Target, the bacterial hemin transport protein HemS (possibly a single domain): MLKVVNVLEDASEKNIPIMVFVGNRGIIQIHTGNVKKTLWHQQWFNVMDPDFNLHLDVTKIAEAWIVKKPTEDGEVTAIEVFNKEGDFIVQFFGKRKPGIPELQEWKDLVAELEK

Starting design, a 70-residue minibinder: QELVLELEYEVGDVKMRYYRIGDTSIIELFRKVGDRWVLARIYLTNADKEDAILVAEAFQSGERKKIKLN

Folding the sequences together gives this model.
Amino acid sequence: MLKVVNVLEDASEKNIPIMVFVGNRGIIQIHTGNVKKTLWHQQWFNVMDPDFNLHLDVTKIAEAWIVKKPTEDGEVTAIEVFNKEGDFIVQFFGKRKPGIPELQEWKDLVAELEK
Amino acid sequence: QELVLELEYEVGDVKMRYYRIGDTSIIELFRKVGDRWVLARIYLTNADKEDAILVAEAFQSGERKKIKLN
Repeated sequence: MLKVVNVLEDASEKNIPIMVFVGNRGIIQIHTGNVKKTLWHQQWFNVMDPDFNLHLDVTKIAEAWIVKKPTEDGEVTAIEVFNKEGDFIVQFFGKRKPGIPELQEWKDLVAELEK
Repeated sequence: QELVLELEYEVGDVKMRYYRIGDTSIIELFRKVGDRWVLARIYLTNADKEDAILVAEAFQSGERKKIKLN
């Protein structure tokens, strides 16, 4: 089972709200909220919420990283997923907004991936 | 309508400029390469300044640790 998507399943189960960034040179999409419904279909990890559909082909993942980023509100922790060409597929953060530090429950979830 | 620079924001290796014209926002992201800021992304969007700050924070590099895929 792919560890990088397990954190999303765990965040969903524990009701930890997240932010999801998807983009390239021509688009940036940001989703913030709890993930309520996840499922696997073959190699696709899916979020099937009424207001958020995410469909990730895990066979396109070549690398995934835990990335610590300084901010004016303290360090934030991202999960960054890349394809074999080095392009971003997706980034995950805990829910936040400027002026508010990173959610501790997100930090703790990501720390489990380091183990 | 005039293009207005409303915010310039630096975080880590990223500088972000946020412009407004009517209901449209422009987010420019620069990456620091040596001593220079190199334009890396331009988005036309309707995002507000808070979202633009989050985009800049997300775009920055950082200390990283690889996750095992299997």

The site comprised a sheet surface bearing target Met19, Phe21, Ile28 and Phe93, loops around Arg25, Thr71 and Pro98, and a strand from Glu63 to Pro70. The binder's helix lay across the sheet, while its C-terminal segment paired with that strand. All structures and binding outcomes reported here were computed, and none was measured.

Step 1 made K65W in a binder loop, where Lys65 shared a backbone hydrogen bond with target Ile66. As a result, predicted affinity was neither gained nor lost, and the starting design remained the current lead. The tryptophan kept the bond and rested against target Ile66 and Lys68, apparently to little effect.

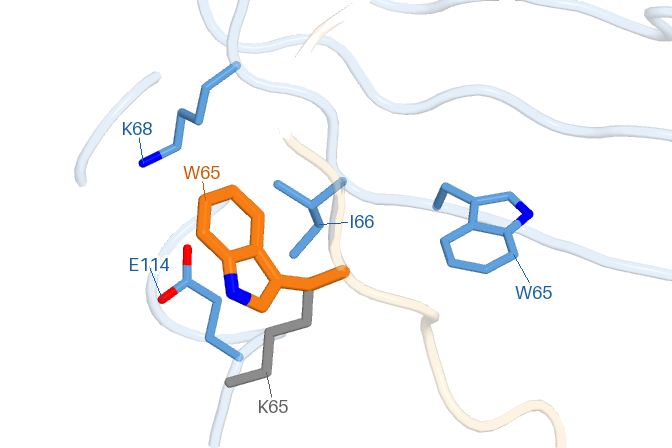
K65W near target Trp65, Ile66, Lys68 and Glu114, with the old side chain gray, the new one orange and target residues blue. Throughout, dashed lines are the polar contacts of just the one model drawn; some don't hold up in repeat predictions, and the text doesn't count them.

Step 2 introduced D51Q in the helix, where Asp51 grazed target Ile30. The mutation strengthened predicted binding and was carried forward. Gln51 made no lasting target contact, and binder Leu54 lost its packing against target Met19, so the contacts did not explain the gain.

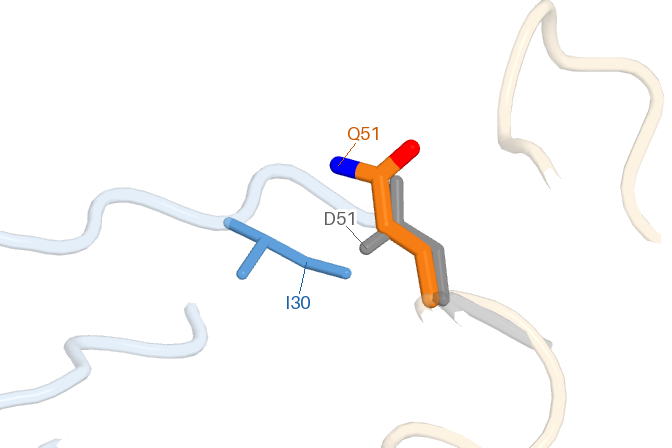
D51Q beside target Ile30.

Step 3 combined Y9R, S61R, R64F and K66N. Binder Tyr9 and Ser61 had brushed target Glu72 and Lys69, respectively. Binder Arg64 had lain against target Trp65 and Val67, and Lys66 against target Trp65 and Glu63, its salt-bridge partner. As modeled, the set appeared to impair binding severely, and it was dropped. No reliable pose emerged, leaving the cause unresolved.

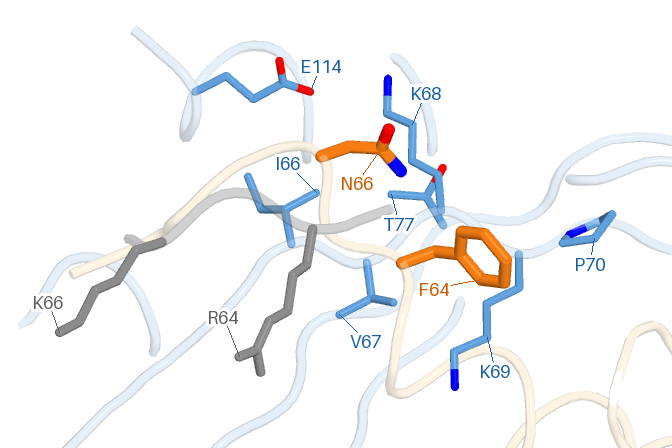
K66N and R64F, overlaid on the earlier pose, near target Ile66 through Pro70.

Step 4 tested R41K, F59Q, R64N and K66P. Binder Arg41 had packed against target Arg25, Phe59 had skimmed target Lys69, and Arg64 and Lys66 together had covered target Glu63, Trp65 and Val67. The model expected binding to fall sharply, and the lead was kept. The variant could not be placed with confidence. Proline lacks a backbone NH and may have disrupted the binder's terminal strand, although it was not tested alone.

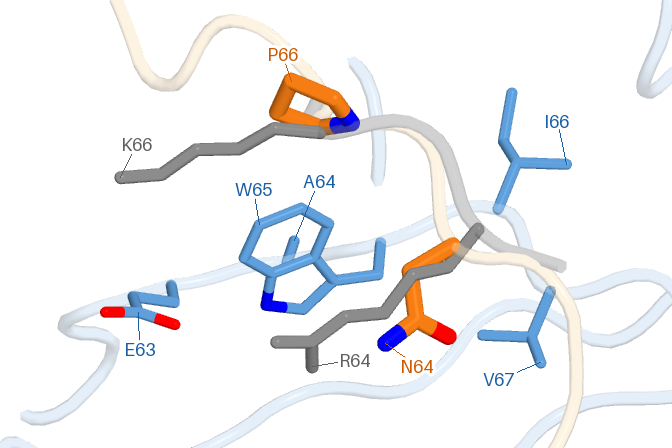
K66P and R64N along target Glu63 through Val67.

Step 5 made E57L, E63I and K66L. Binder Glu57, in the helix, had touched target Thr71 and formed a salt bridge with Arg96, close to the like-charged Asp73. Binder Glu63 had paired with the backbone of target Lys68, and binder Lys66 had bridged to target Glu63. Adding these mutations was predicted to make binding weaker, so they were discarded. Leu57 met target Lys69, Val76 and Phe93, Ile63 kept the backbone bond, and Leu66 touched target Trp65. The new packing may not have repaid the loss of both salt bridges.

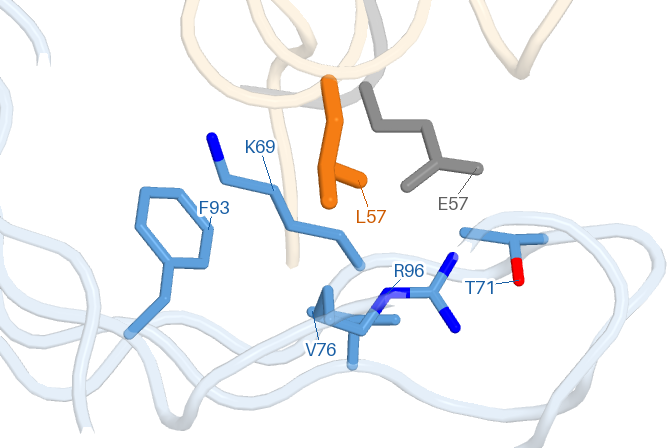
E57L among target Lys69, Thr71, Val76, Phe93 and Arg96.

Step 6 combined R41V, E50N and E57P. Binder Arg41 had contacted target Arg25, Glu50 target Lys97 and Pro98, and Glu57 target Thr71 and Arg96. Much predicted affinity was lost as a result, and the lead stood. No dependable pose was obtained, but a proline within the helix was one plausible cause.

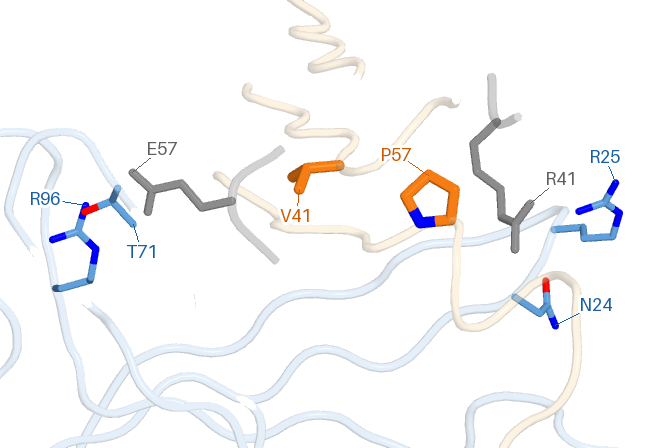
R41V and E57P, overlaid on the earlier pose, near target Asn24, Arg25, Thr71 and Arg96.

Step 7 introduced I67E in the terminal strand, where Ile67 paired with the backbone of target Ala64 and packed along Ala64 through Ile66. The mutation weakened computed binding and was not kept. Glu67 retained only the contact with target Trp65. Lost strand pairing and nonpolar packing, with too little to replace them, probably accounted for the decline.

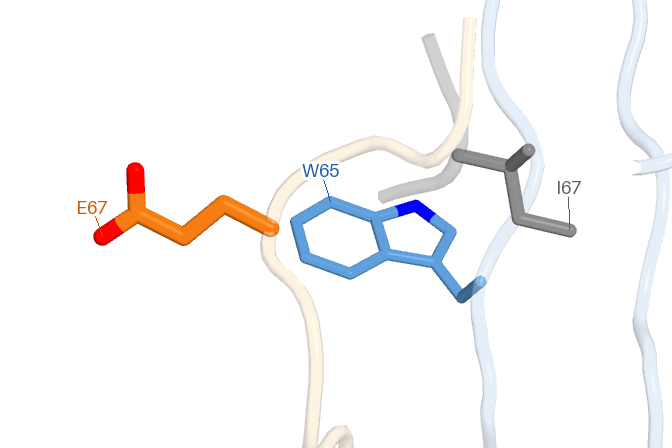
I67E beside target Trp65, with the old binder overlaid on the new pose.

Step 8 made G62T in the loop after the helix, where Gly62 lightly touched target Val67 and Lys68. The modeled change appeared to impair binding, and glycine was retained. Thr62 reached target Glu80 and Phe82, but binder Arg64 left target Trp65 and Val67, and the backbone bond to target Lys68 passed from binder Glu63 to Lys65. A branched residue may have forced this loop into a less favorable path.

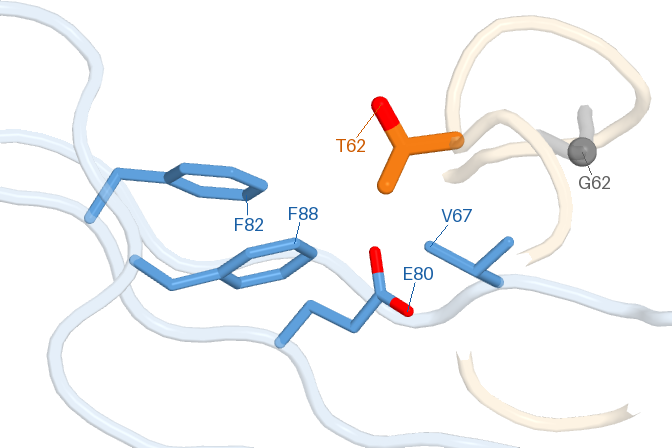
G62T near target Val67, Glu80, Phe82 and Phe88, with the old binder overlaid on the new pose.

Step 9 tested R41K alone, on a binder strand where Arg41 lay against target Arg25 despite their like charges. The model expected binding to fall, so arginine stayed. Lys41 scarcely reached target Asn24 and Arg25, and binder Tyr43 lost its hydrogen bond to the Asn24 backbone. Because charge was conserved, arginine's reach and flat guanidinium group were the likelier assets.

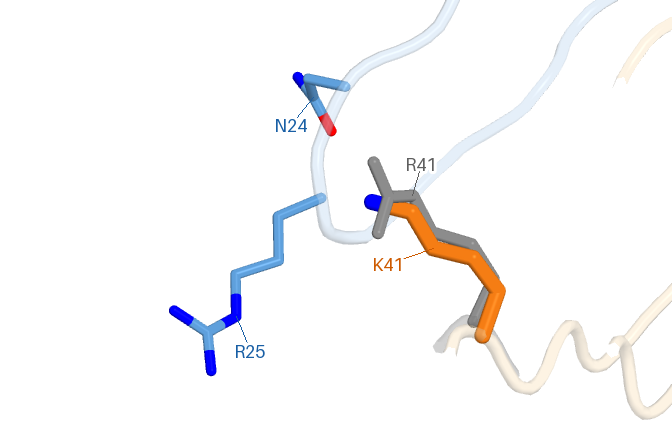
R41K beside target Asn24 and Arg25.

Step 10 combined A47F, K65W and I67K. Binder Ala47, in a loop, had no stable target contact, Lys65 had hydrogen-bonded to the backbones of target Ile66 and Glu114, and Ile67 had lain along target Ala64 through Ile66. Adding the set was predicted to make binding tighter, and the variant became the current lead. Phe47 covered target Ile28 and Ile30, binder Trp65 packed against target Ile66, Lys68 and Glu114, and binder Arg41 gained a hydrogen bond to target Asn24. Lys67 kept only marginal contact. Since K65W had been neutral earlier, covering the nonpolar patch with Phe47 was a plausible but unisolated explanation.

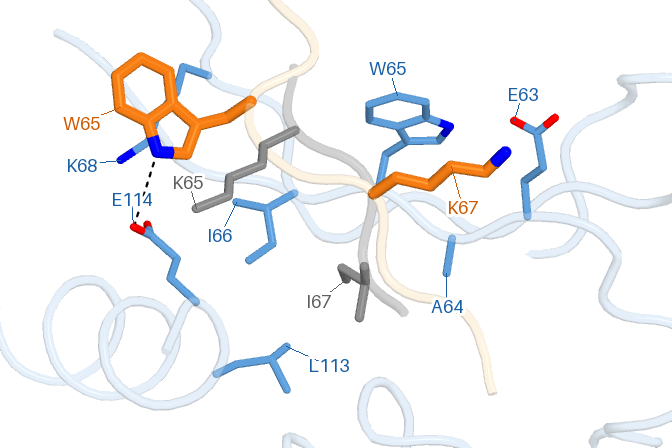
I67K and K65W near target Ala64, Trp65, Ile66, Lys68 and Glu114.

Step 11 made K68A in the terminal strand, where binder Lys68 only skirted target Glu63, Ala64 and Trp65. Predicted affinity was essentially unchanged as a result, and the lead was retained. Ala68 formed backbone bonds with target Val4 and Ala64 and packed against Ala64 and Trp65, but these added contacts brought no evident benefit.

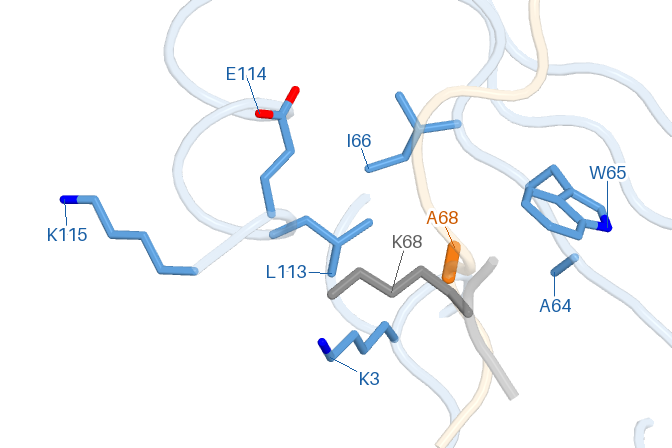
K68A near target Lys3, Ala64, Trp65, Ile66 and Leu113.

Step 12 introduced F47M, L54Y and A58P. Binder Phe47 had covered target Ile28 and Ile30, and Leu54 had met target Met19, Arg96 and Pro98. Binder Ala58 had sat against target Phe21 and Phe93, its backbone bonded to Lys69 and Gln91. The mutations greatly weakened predicted binding and were dropped. No trustworthy pose resulted. Proline may have distorted the helix, or tyrosine may have crowded its contact face.

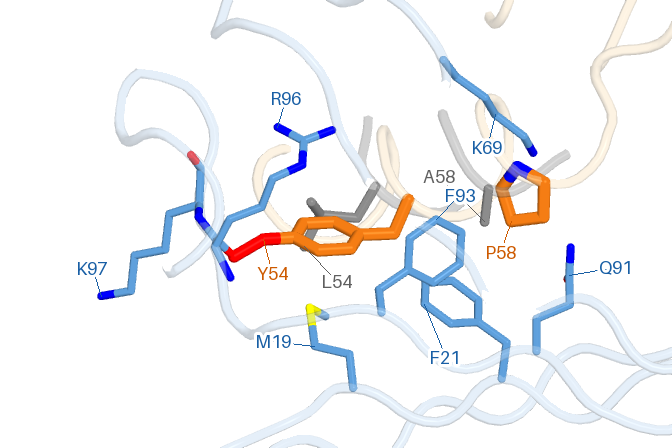
L54Y and A58P among target Met19, Phe21, Lys69, Gln91, Phe93 and Arg96.

Step 13 combined T24S, V55A, R64L and K66R. Binder Thr24 had no persistent target contact, and Val55 had touched target Ile28 and Ile30. Binder Arg64 had bridged to target Glu63 and lain against Trp65, while binder Lys66 had grazed target Trp65 and Ile66. As modeled, the set appeared to enhance binding, and it was carried forward. Ser24 still lacked a stable contact, Ala55 met target Phe21, Leu64 packed against target Val67 and Lys69, and Arg66 against target Trp65 and Val67. Binder residues 65, 67 and 69 now paired with target Lys68, Ile66 and Ala64, a two-residue shift from the starting register. This arrangement may have seated the binder better, but no single mutation could be credited.

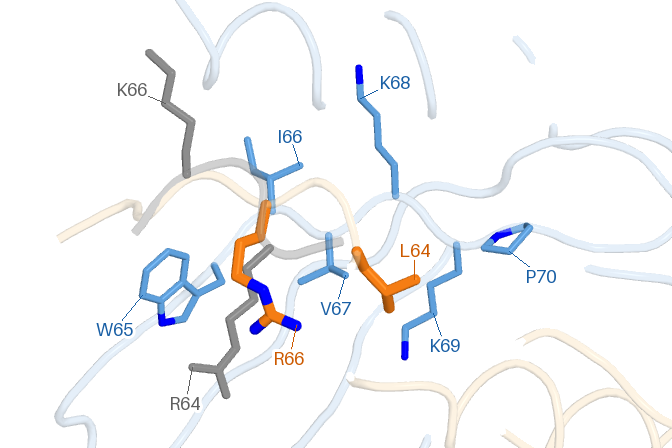
R64L and K66R along target Trp65 through Pro70, with the old binder overlaid on the new pose.

Step 14 tested R41V, Q60M, R66M and K68H. Binder Arg41 had hydrogen-bonded to target Asn24, and Gln60 to target Lys69 and Pro70. Binder Arg66 had rested on target Trp65 and Val67, and binder Lys68 had formed a salt bridge with target Glu63. The model expected binding to fall steeply, and the lead stood. Met66 and His68 paired with target Ile66 and Ala64, shifting the strand again. The bonds to target Asn24 and Pro70, the salt bridge and the packing of binder Leu64 all disappeared, and any of these losses could have contributed.

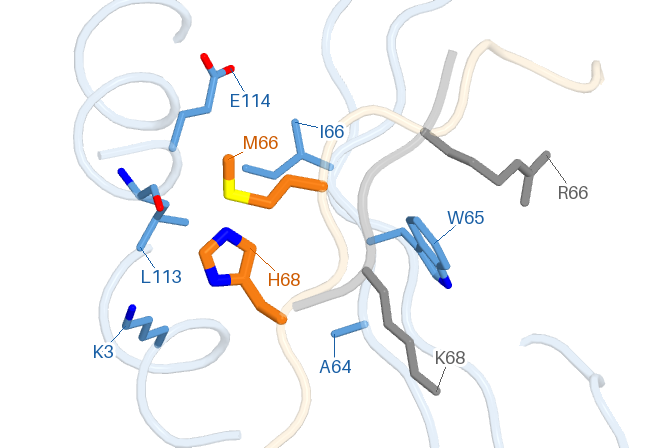
K68H and R66M near target Ala64, Ile66, Leu113 and Glu114, with the old binder overlaid on the new pose.

Step 15 made R41M, R66K, K68R and L69F. Binder Arg41, Arg66 and Lys68 had the contacts just described, and Leu69 had paired with target Ala64 and touched Ile66 and Leu113. Adding these mutations was predicted to make binding far weaker, and they were discarded. Lys66 and Arg68 preserved their predecessors' contacts, while Phe69 also reached target Lys3, Val4, Trp65 and Ile79. Met41 still packed but lost the hydrogen bond to target Asn24. That loss fitted the other results at position 41, although strain from the larger Phe69 could not be excluded.

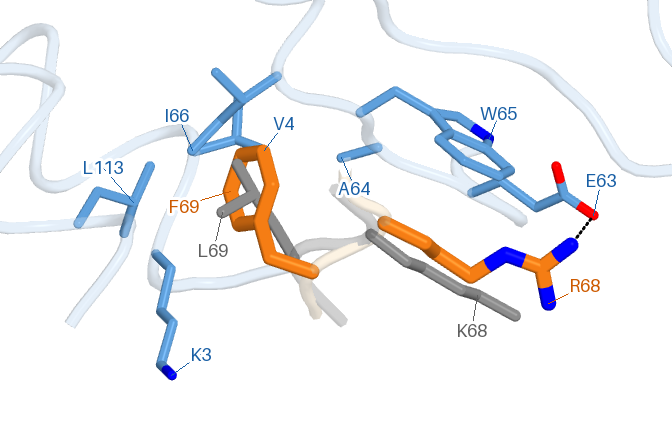
L69F and K68R near target Lys3, Val4, Glu63 through Ile66, and Leu113.

Step 16 combined Y9H, Y43F, A58N and K68V. Binder Tyr9 had touched target Glu72, and Tyr43 had bonded to the backbone of target Asn24 while lying on Ile27 and Ile28. Binder Ala58 had faced target Phe21 and Phe93, and binder Lys68 had bridged to target Glu63. Predicted affinity was lost as a result, and the lead was kept. Asn58 added a hydrogen bond to target Arg96 and Val68 paired with target Ala64, but His9 hardly reached the target. Losing the tyrosine's hydrogen bond and the salt bridges to target Glu63 and Lys97 may have outweighed those additions.

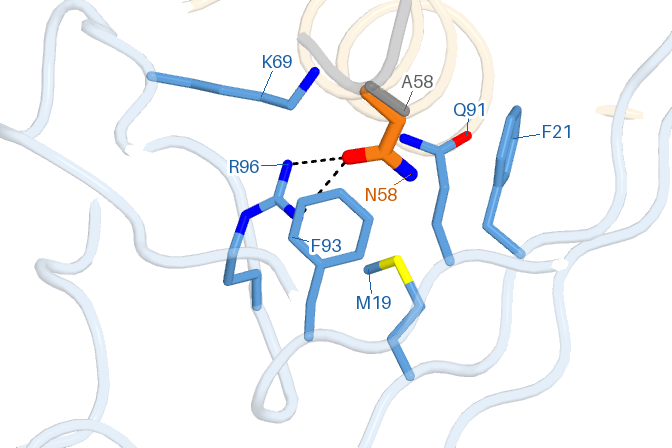
A58N among target Met19, Phe21, Lys69, Gln91, Phe93 and Arg96.

The best design came from step 13 and carried T24S, A47F, D51Q, V55A, R64L, K65W, K66R and I67K. It was predicted to bind far better than the starting design, with a confidently modeled interface.

Final design: QELVLELEYEVGDVKMRYYRIGDSSIIELFRKVGDRWVLARIYLTNFDKEQAILAAEAFQSGELWRKKLN

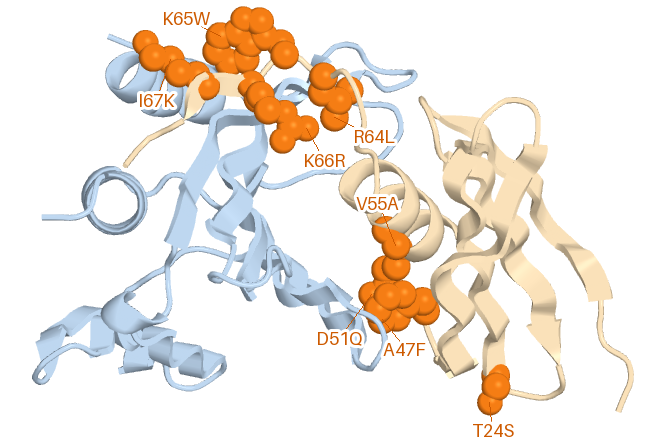
The final complex, with the target pale blue, the binder pale orange and side chains that differ from the start as orange spheres.

Overall, the predictions favored a binder that covered the target's sheet with nonpolar side chains: aromatic Phe47 over target Ile28 and Ile30, Leu54 against target Met19 and Pro98, and small alanines at 55 and 58 against target Phe21. Polar residues lined the rim. Binder Arg41 and Tyr43 bonded to the backbone of target Asn24, Gln60 bonded to target Lys69 and Pro70, and binder Glu50, Glu57 and Lys68 formed salt bridges with target Lys97, Arg96 and Glu63, respectively. The terminal segment paired with the target strand through the backbones of residues 65, 67 and 69, supported by packing from binder Leu64, Trp65, Arg66 and Leu69.

Single mutations supported arginine over lysine at 41, glutamine over aspartate at 51 and glycine over threonine at 62, and argued against glutamate at 67. The other preferences rested on contacts and grouped mutations and were less certain. The predictions disfavored every variant that replaced Arg41 or placed proline in the helix or terminal strand, and extra nonpolar contact did not reliably compensate for lost hydrogen bonds and salt bridges.